Designing an antibody Fv against a DUF397 protein

The target is a DUF397 domain-containing protein from Amycolatopsis: MRRTSAPIYSKSGDVIGHLDLTDAHWQGGEDVEDGVEVIEVAFVPHTDGVTYTAVRKTPPDDADDLVITYTPTEWELFAKRASTGYFNPDAVLERRRQRAENDAGPTG

The starting Fv, numbered sequentially along each chain, is: VH: EVQLVESGGSVVQPGRALRLSCAASGITSEISTDYWVRQAPGKGLEWLGVISYLGWTIYYADSVKGRFTISRDNSKNTLYLQMNSLRIEDTAVYYCAKEFTDEDDPSRETEVWGQGTTVTVSS VL: QSVLTQPRSVSGSPGQSVTISCTGTSSDVGALYDVSWYQQHPGKAPKFMIYDDSKRASGVPDRFSGSKSGNTASLIISGLQAEDEADYYCSSEIAHTILVFGGGTQLTVL

Structure prediction before any mutation:
């Protein structure tokens, strides 16, 4: 049985609540061959009125069934950037190259 | 420098609708959390609701839930407040606010307010 | 009823210090989070002064400071000047992106 609870963190890193995953609807693993590792996501309403994003691996590691929670605005930004290729390796390398040019300053 | 200008405030009868706009200029980043606040004459500030930068998350104060709708158009850098079924107690100055992270220092936040637009609901 | 309680008014003389409190009603609500302070002169929009409990917004003089202990946040104004006469509001995040304002405090500089 997978985890049914995950902590919610404040900006300062304190645990401020626990997200109840009991009836969570996990997305991302439905049509994948057995044994293929995927990331699953669930959107879970909490008692504070906020719907948090829960993220897990499926299948879980033998020793580690970790669920991480994100705020809706954290997830929104990540999803936007992912959809535009922001996190693609080539895009990351190009951003690093441009940073190095800017830090080197004008040739002169 | 980011500047916000609200518009659309007027005098209307109870039960009518009104749409407010909040136009932003001087934007150097699209990523912001935007919200509406109102202040009735002689009263304090009342938070009305918030919209995330893509609009995936929108929350409303109980006092306006079901009557007011917040939206944004990022291509025009404009925030909207649609007010339906207006009541006399909705009479207030309406402010928009935009919160975003400093481009050069992500640990610093900036919050900009407009000058307000006045809505008067009376018979 | 406001979730955040502020004194209705405070006063001080030029050069002195004043403290404006902001206390959460704590039935089932935890500690205050991400407390901000706003200054409002008559007929003007609120001005963003303090955020994240104690960080000063750009352009705010260092005689304005914020602190928080438990369920009470404080705005401390030292070296009072005539232009500090205004209304002051606190706000707190009661859930992610959901804010509440205090009732406001009128500061008079005598």
């Amino acid at each position: 049985m997978r985890r049914t609870s995950a902590p919610i963190y404040s900006k300062s890193g304190d645990v401020i609540g626990h997200l109840d995953l009991t009836d969570a609807h996990w997305q991302g693993g439905e049509d994948v061959e057995d044994g293929v590792e995927v990331i699953e996501v669930a959107f879970v309403p909490h008692t504070d009125g906020v719907t948090y994003t829960a993220v897990r691996k499926t299948p879980p590691d033998d020793a580690d069934d970790l669920v991480i929670t994100y705020t809706p605005t954290e997830w929104e930004l990540f999803a936007k950037r992912a959809s535009t290729g922001y996190f693609n390796p080539d895009a990351v390398l190009e951003r690093r190259r441009q940073r190095a040019e800017n830090d080197a300053g004008p040739t002169g | 420098e980011v500047q916000l200008v609200e518009s659309g405030g007027s005098v209307v009868q109870p039960g009518r609708a009104l749409r407010l706009s909040c136009a932003a200029s001087g934007i150097t980043s699209e990523i912001s959390t935007d919200y509406w606040v109102r202040q009735a004459p002689g009263k304090g500030l009342e938070w009305l609701g918030v919209i995330s930068y893509l609009g995936w998350t929108i929350y409303y104060a109980d006092s306006v839930k079901g009557r007011f709708t917040i939206s944004r158009d990022n291509s025009k850098n404009t925030l909207y407040l649609q007010m339906n079924s207006l009541r006399i107690e909705d009479t207030a100055v309406y402010y928009c606010a935009k919160e975003f992270t400093d481009e050069d220092d992500p640990s610093r936040e900036t919050e900009v307010w407009g000058q307000g637009t006045t809505v008067t609901v009376s018979s | 009823q406001s979730v955040l309680t502020q004194p209705r008014s405070v006063s001080g003389s030029p050069g002195q210090s004043v403290t404006i409190s902001c206390t959460g009603t704590s039935s089932d609500v935890g500690a205050l989070y991400d407390v901000s302070w706003y200054q409002q002169h008559p007929g003007k929009a609120p001005k963003f002064m303090i955020y994240d409990d104690s960080k000063r917004a750009s352009g705010v003089p260092d005689r304005f400071s914020g602190s928080k202990s438990g369920n009470t946040a404080s705005l401390i104004i030292s070296g009072l000047q005539a232009e500090d006469e205004a209304d002051y509001y606190c706000s707190s995040e009661i859930a992610h992106t959901i804010l509440v304002f205090g009732g406001g405090t009128q500061l008079t500089v005598l």

Every structure and every change in binding described here is predicted, not measured.

In the first round, the variant heavy-chain Y59->T / light-chain D34->Y / light-chain H96->M behaves in the predictions as a severely compromised binder. In the starting design, Y59 rests against target V50, D34 forms a salt bridge with target K11, and H96 lies against target V50, T71 and P72 while hydrogen-bonding to T73. The variant cannot be placed reliably on the target, and the blame cannot be divided among its replacements.

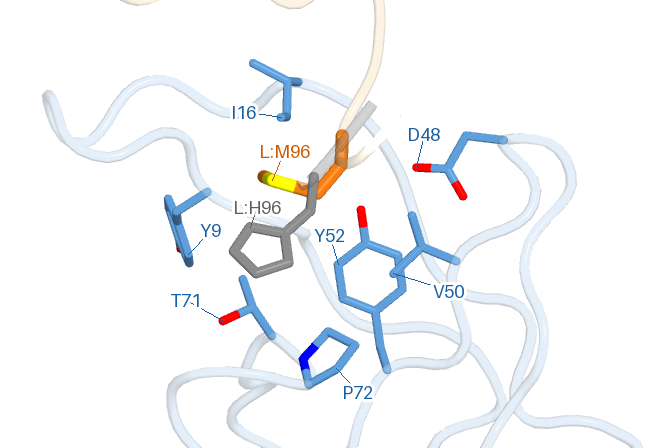
Light-chain H96->M near target V50, T71 and P72, with the old side chain in gray, the new one in orange and target residues in blue. Dashes in these pictures mark polar contacts in a single prediction; some don't hold up in repeat predictions, and the text doesn't count them.

Checked in silico, heavy-chain Y59->R alone looks like a large downgrade. Again no dependable pose emerges. The hydrophobic target V50 probably suits an aromatic ring better than a flexible, charged side chain, and the small threonine of the previous round would also lack that broad surface.

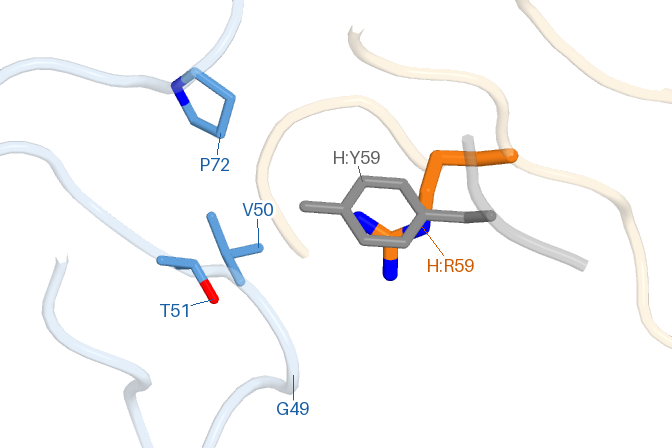
Heavy-chain Y59->R with target G49, V50, T51 and P72.

Next, heavy-chain W56->R / heavy-chain Y59->T / light-chain T97->N sharply lowers predicted affinity. W56 covers target E76 and A79 and hydrogen-bonds to E76 through its backbone, while T97 only grazes target T73. The variant has no convincing pose. Losing the aromatic rings is a plausible cause, though the loss of Y59 might suffice. The starting design remains the best design so far.

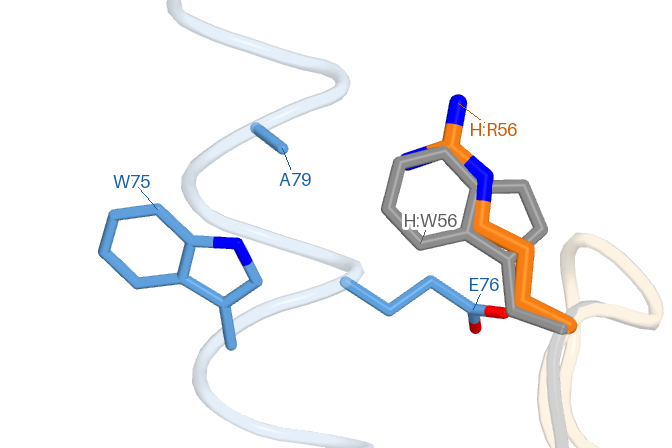
Heavy-chain W56->R, laid onto the earlier design's pose, with target W75, E76 and A79.

With heavy-chain S52->D, the binder is expected to bind far less avidly. The serine hydrogen-bonds to target E76, whereas the aspartate variant finds no reliable placement. A hydroxyl can donate a hydrogen bond to glutamate, but a second carboxylate would likely repel it.

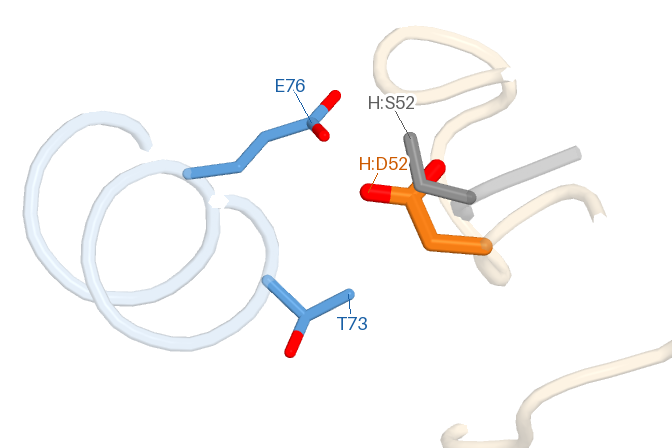
Heavy-chain S52->D with target T73 and E76.

Benchmarked against the best design so far, heavy-chain P106->V / light-chain G30->R / light-chain Y33->R ranks higher for predicted binding. Positions 106 and 30 make no lasting target contact before or after. R33 only brushes target I16, where the tyrosine sat firmly, and heavy-chain E109 loses its salt bridge to target K11. These contacts do not explain the gain. All three replacements are carried forward.

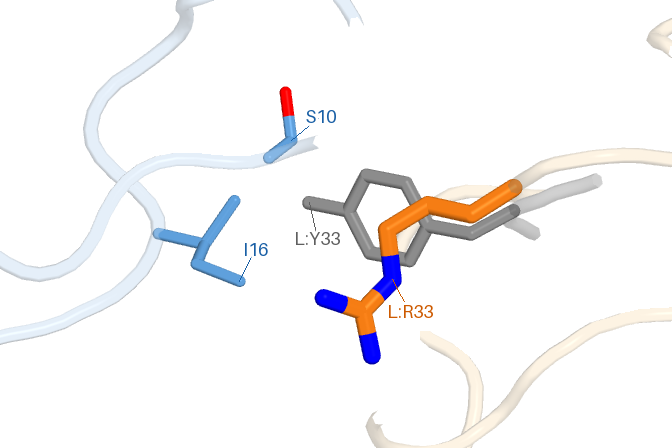
Light-chain Y33->R with target S10 and I16.

The heavy-chain T110->N variant behaves computationally much like the best design so far. Neither side chain in this CDR-H3 position holds a contact with the target, which probably makes the polar exchange harmless. Light-chain D34 settles against target K11 without evident benefit, and T110 stays.

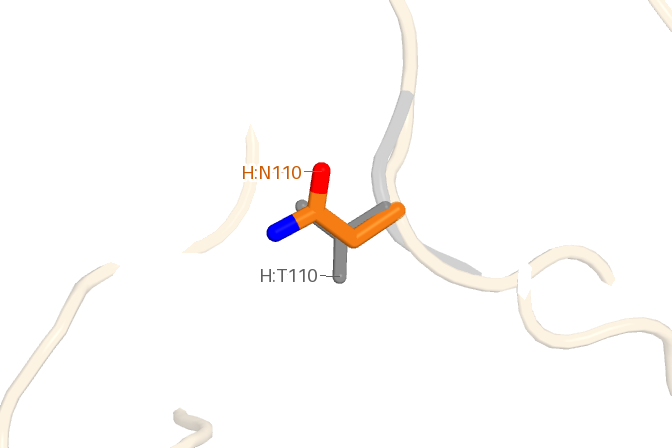
Heavy-chain T110->N, with no target residue close enough to be drawn.

In silico, heavy-chain L54->P looks like a major downgrade. L54 leans on target E76 and hydrogen-bonds to it through the backbone, and the proline variant yields no trustworthy pose. Proline has no amide hydrogen to donate and restricts the backbone, so it probably disrupts the way CDR-H2 holds E76.

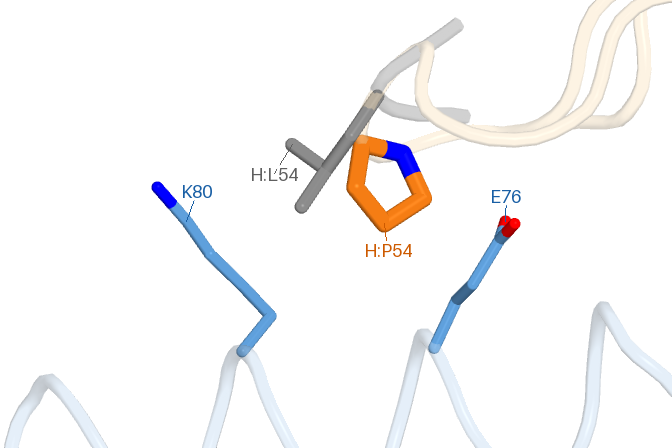
Heavy-chain L54->P with target E76 and K80.

Light-chain H96->D lowers predicted affinity. The aspartate keeps the contacts with target V50, T71 and P72 and the hydrogen bond to T73, although it no longer nestles against T73. With so little changed, the cost may lie in holding a negative charge against a partly nonpolar surface. H96 is retained.

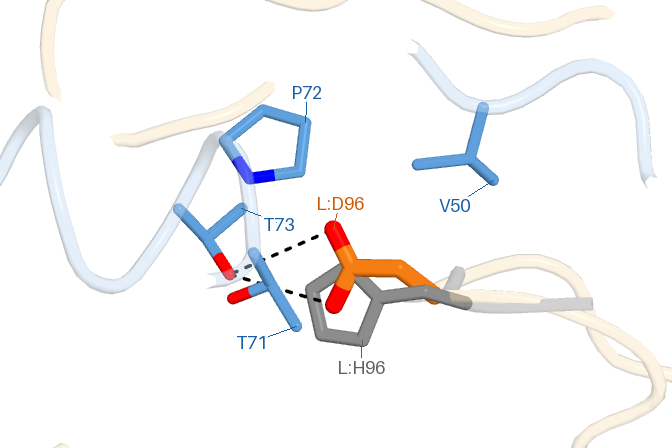
Light-chain H96->D with target V50, T71, P72 and T73.

With heavy-chain T57->S / light-chain T97->I, the modelled binder may well bind more avidly. The smaller S57 eases away from target P72, only skimming it and E76. I97 lies against P72 and target T73, which the threonine merely grazed. Heavy-chain E109 regains its salt bridge to target K11, while light-chain V29 meets target D48 and light-chain R33 forms a salt bridge with it. In exchange, light-chain A95 leaves D48, and light-chain H96 leaves target V50 and T71.

Isoleucine plausibly suits the nonpolar proline ring, but neither replacement is tested alone. The pair joins the best design so far.

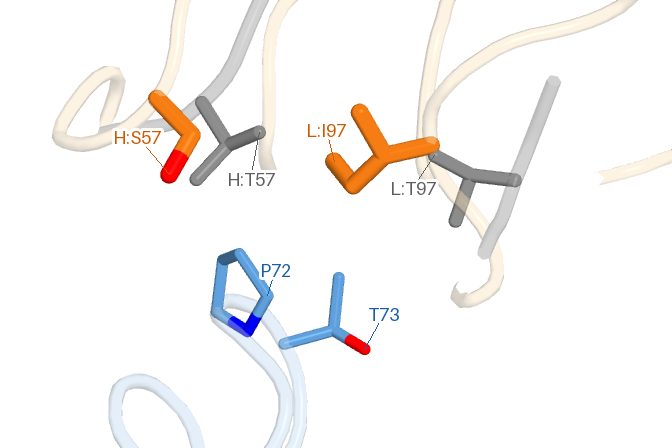
Light-chain T97->I and heavy-chain T57->S with target P72 and T73.

Against that design, heavy-chain T33->P / heavy-chain R108->E / heavy-chain E109->Y ranks lower for predicted binding. The faint touch of T33 on target T73 disappears, position 108 stays out of contact, and Y109 cannot replace the salt bridge from E109 to target K11. Heavy-chain Y53 also leaves target K80, and light-chain R33 and I94 lose target D48 and V50, respectively. The lost charge pairs may contribute, although the fifth round improved despite losing the E109 bridge.

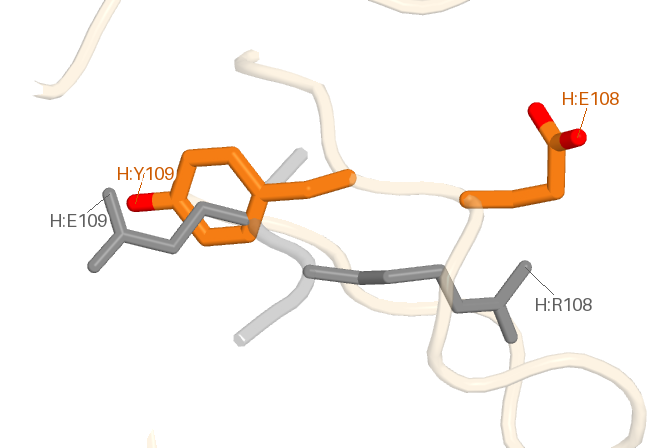
Heavy-chain E109->Y and R108->E, with the old binder laid onto the new pose and no target residue close enough to be drawn.

The variant heavy-chain L54->R / light-chain V29->Y / light-chain D52->Y is predicted to be a badly compromised binder. R54 preserves the leucine's contacts with target E76, backbone hydrogen bond included, and also reaches target K80. Y29 loses the valine's contact with target D48. The new light-chain Y52 still touches target K11 but cannot form a salt bridge, although light-chain D34 and E93 now do. Light-chain R33 loses its bridge to D48, and light-chain I94 leaves D48 and target V50. The loosened hold around D48 may matter, but no single replacement can be blamed.

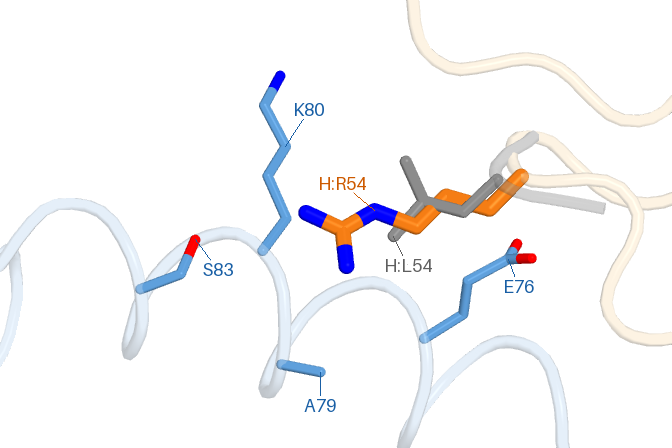
Heavy-chain L54->R with target E76, A79, K80 and S83.

Checked computationally, light-chain A95->H looks like a steep downgrade. The alanine fits against target V50, Y52 and T71. Histidine keeps the latter two and adds a hydrogen bond to target Y52, but gives up V50, while light-chain I98 loses target G49 and V50. A larger side chain seems to push CDR-L3 off this patch, at a cost the hydrogen bond does not repay.

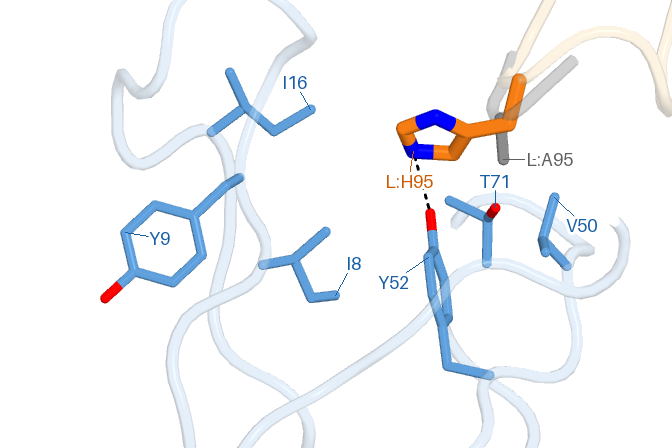
Light-chain A95->H with target I16, V50, Y52 and T71.

Heavy-chain E103->R / light-chain V29->T / light-chain A95->K greatly lowers predicted affinity. Position 103 only brushes target R81 either way, and T29 loses the contact with target D48. K95 abandons the alanine's site to lie against D48 and hydrogen-bond to its backbone. The pose shifts, bringing light-chain H96 onto target V50, T71 and P72. Heavy-chain Y59 loses V50 and its hydrogen bond to the backbone of target T51, and heavy-chain E109 loses its bridge to target K11. This fits a need for a small residue at 95, though the other replacements may contribute.

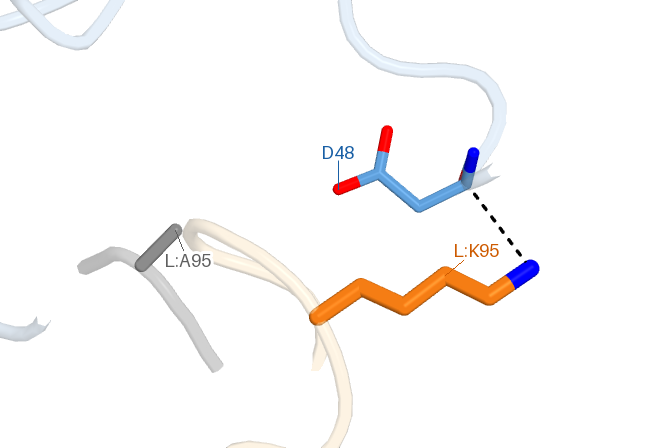
Light-chain A95->K with target D48, the old binder laid onto the new pose.

With light-chain H96->G, the binder is expected to bind more avidly, and the replacement is kept. By now the histidine only skims target K11 and T73. Glycine keeps a faint touch on T73, and light-chain D34 gains a salt bridge with K11. Removing an underused side chain may give that pair room or let the loop relax, without the charge that aspartate brought.

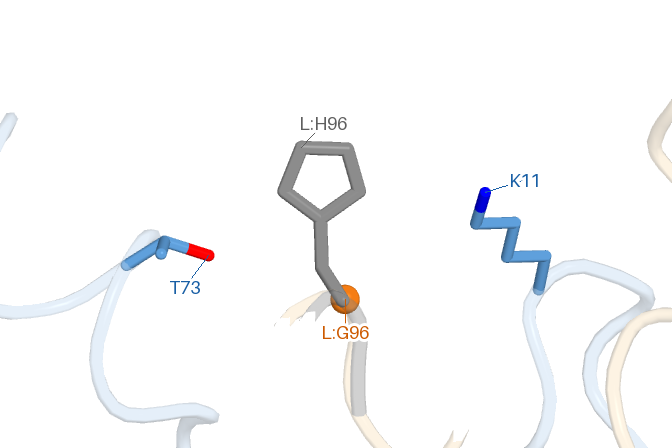
Light-chain H96->G with target K11 and T73.

The best design overall carries heavy-chain T57->S / P106->V and light-chain G30->R / Y33->R / H96->G / T97->I. Its predicted binding is far better than that of the start, with moderate confidence in the modelled interface.

Its sequence is: VH: EVQLVESGGSVVQPGRALRLSCAASGITSEISTDYWVRQAPGKGLEWLGVISYLGWSIYYADSVKGRFTISRDNSKNTLYLQMNSLRIEDTAVYYCAKEFTDEDDVSRETEVWGQGTTVTVSS VL: QSVLTQPRSVSGSPGQSVTISCTGTSSDVRALRDVSWYQQHPGKAPKFMIYDDSKRASGVPDRFSGSKSGNTASLIISGLQAEDEADYYCSSEIAGIILVFGGGTQLTVL

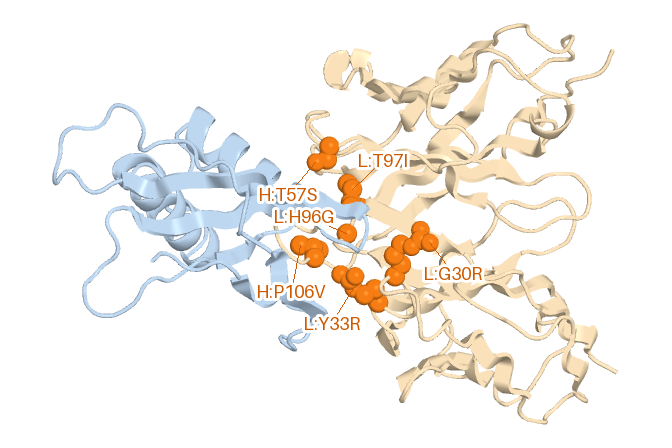
The final complex, with the target in pale blue, the binder in pale orange and side chains that differ from the start as orange spheres.

On the target helix, the predictions favor holding E76 with a small hydrogen-bond donor at heavy-chain 52 and the backbone of heavy-chain Y53, L54 and W56, with those bulky residues covering target A79 and K80. Around target V50, they favor an aromatic at heavy-chain 59 and nonpolar light-chain I94, A95, I97 and I98, with position 95 kept small and glycine at 96. Complementary charges complete the modelled interface: light-chain D34 and D52 pair with target K11, light-chain R33 with target D48, and heavy-chain E103 with target R81. Light-chain V29 and R30 also rest against D48.

The predictions argue against aspartate at heavy-chain 52 or light-chain 96, proline at heavy-chain 54, giving up the ring at heavy-chain 59, and bulk at light-chain 95.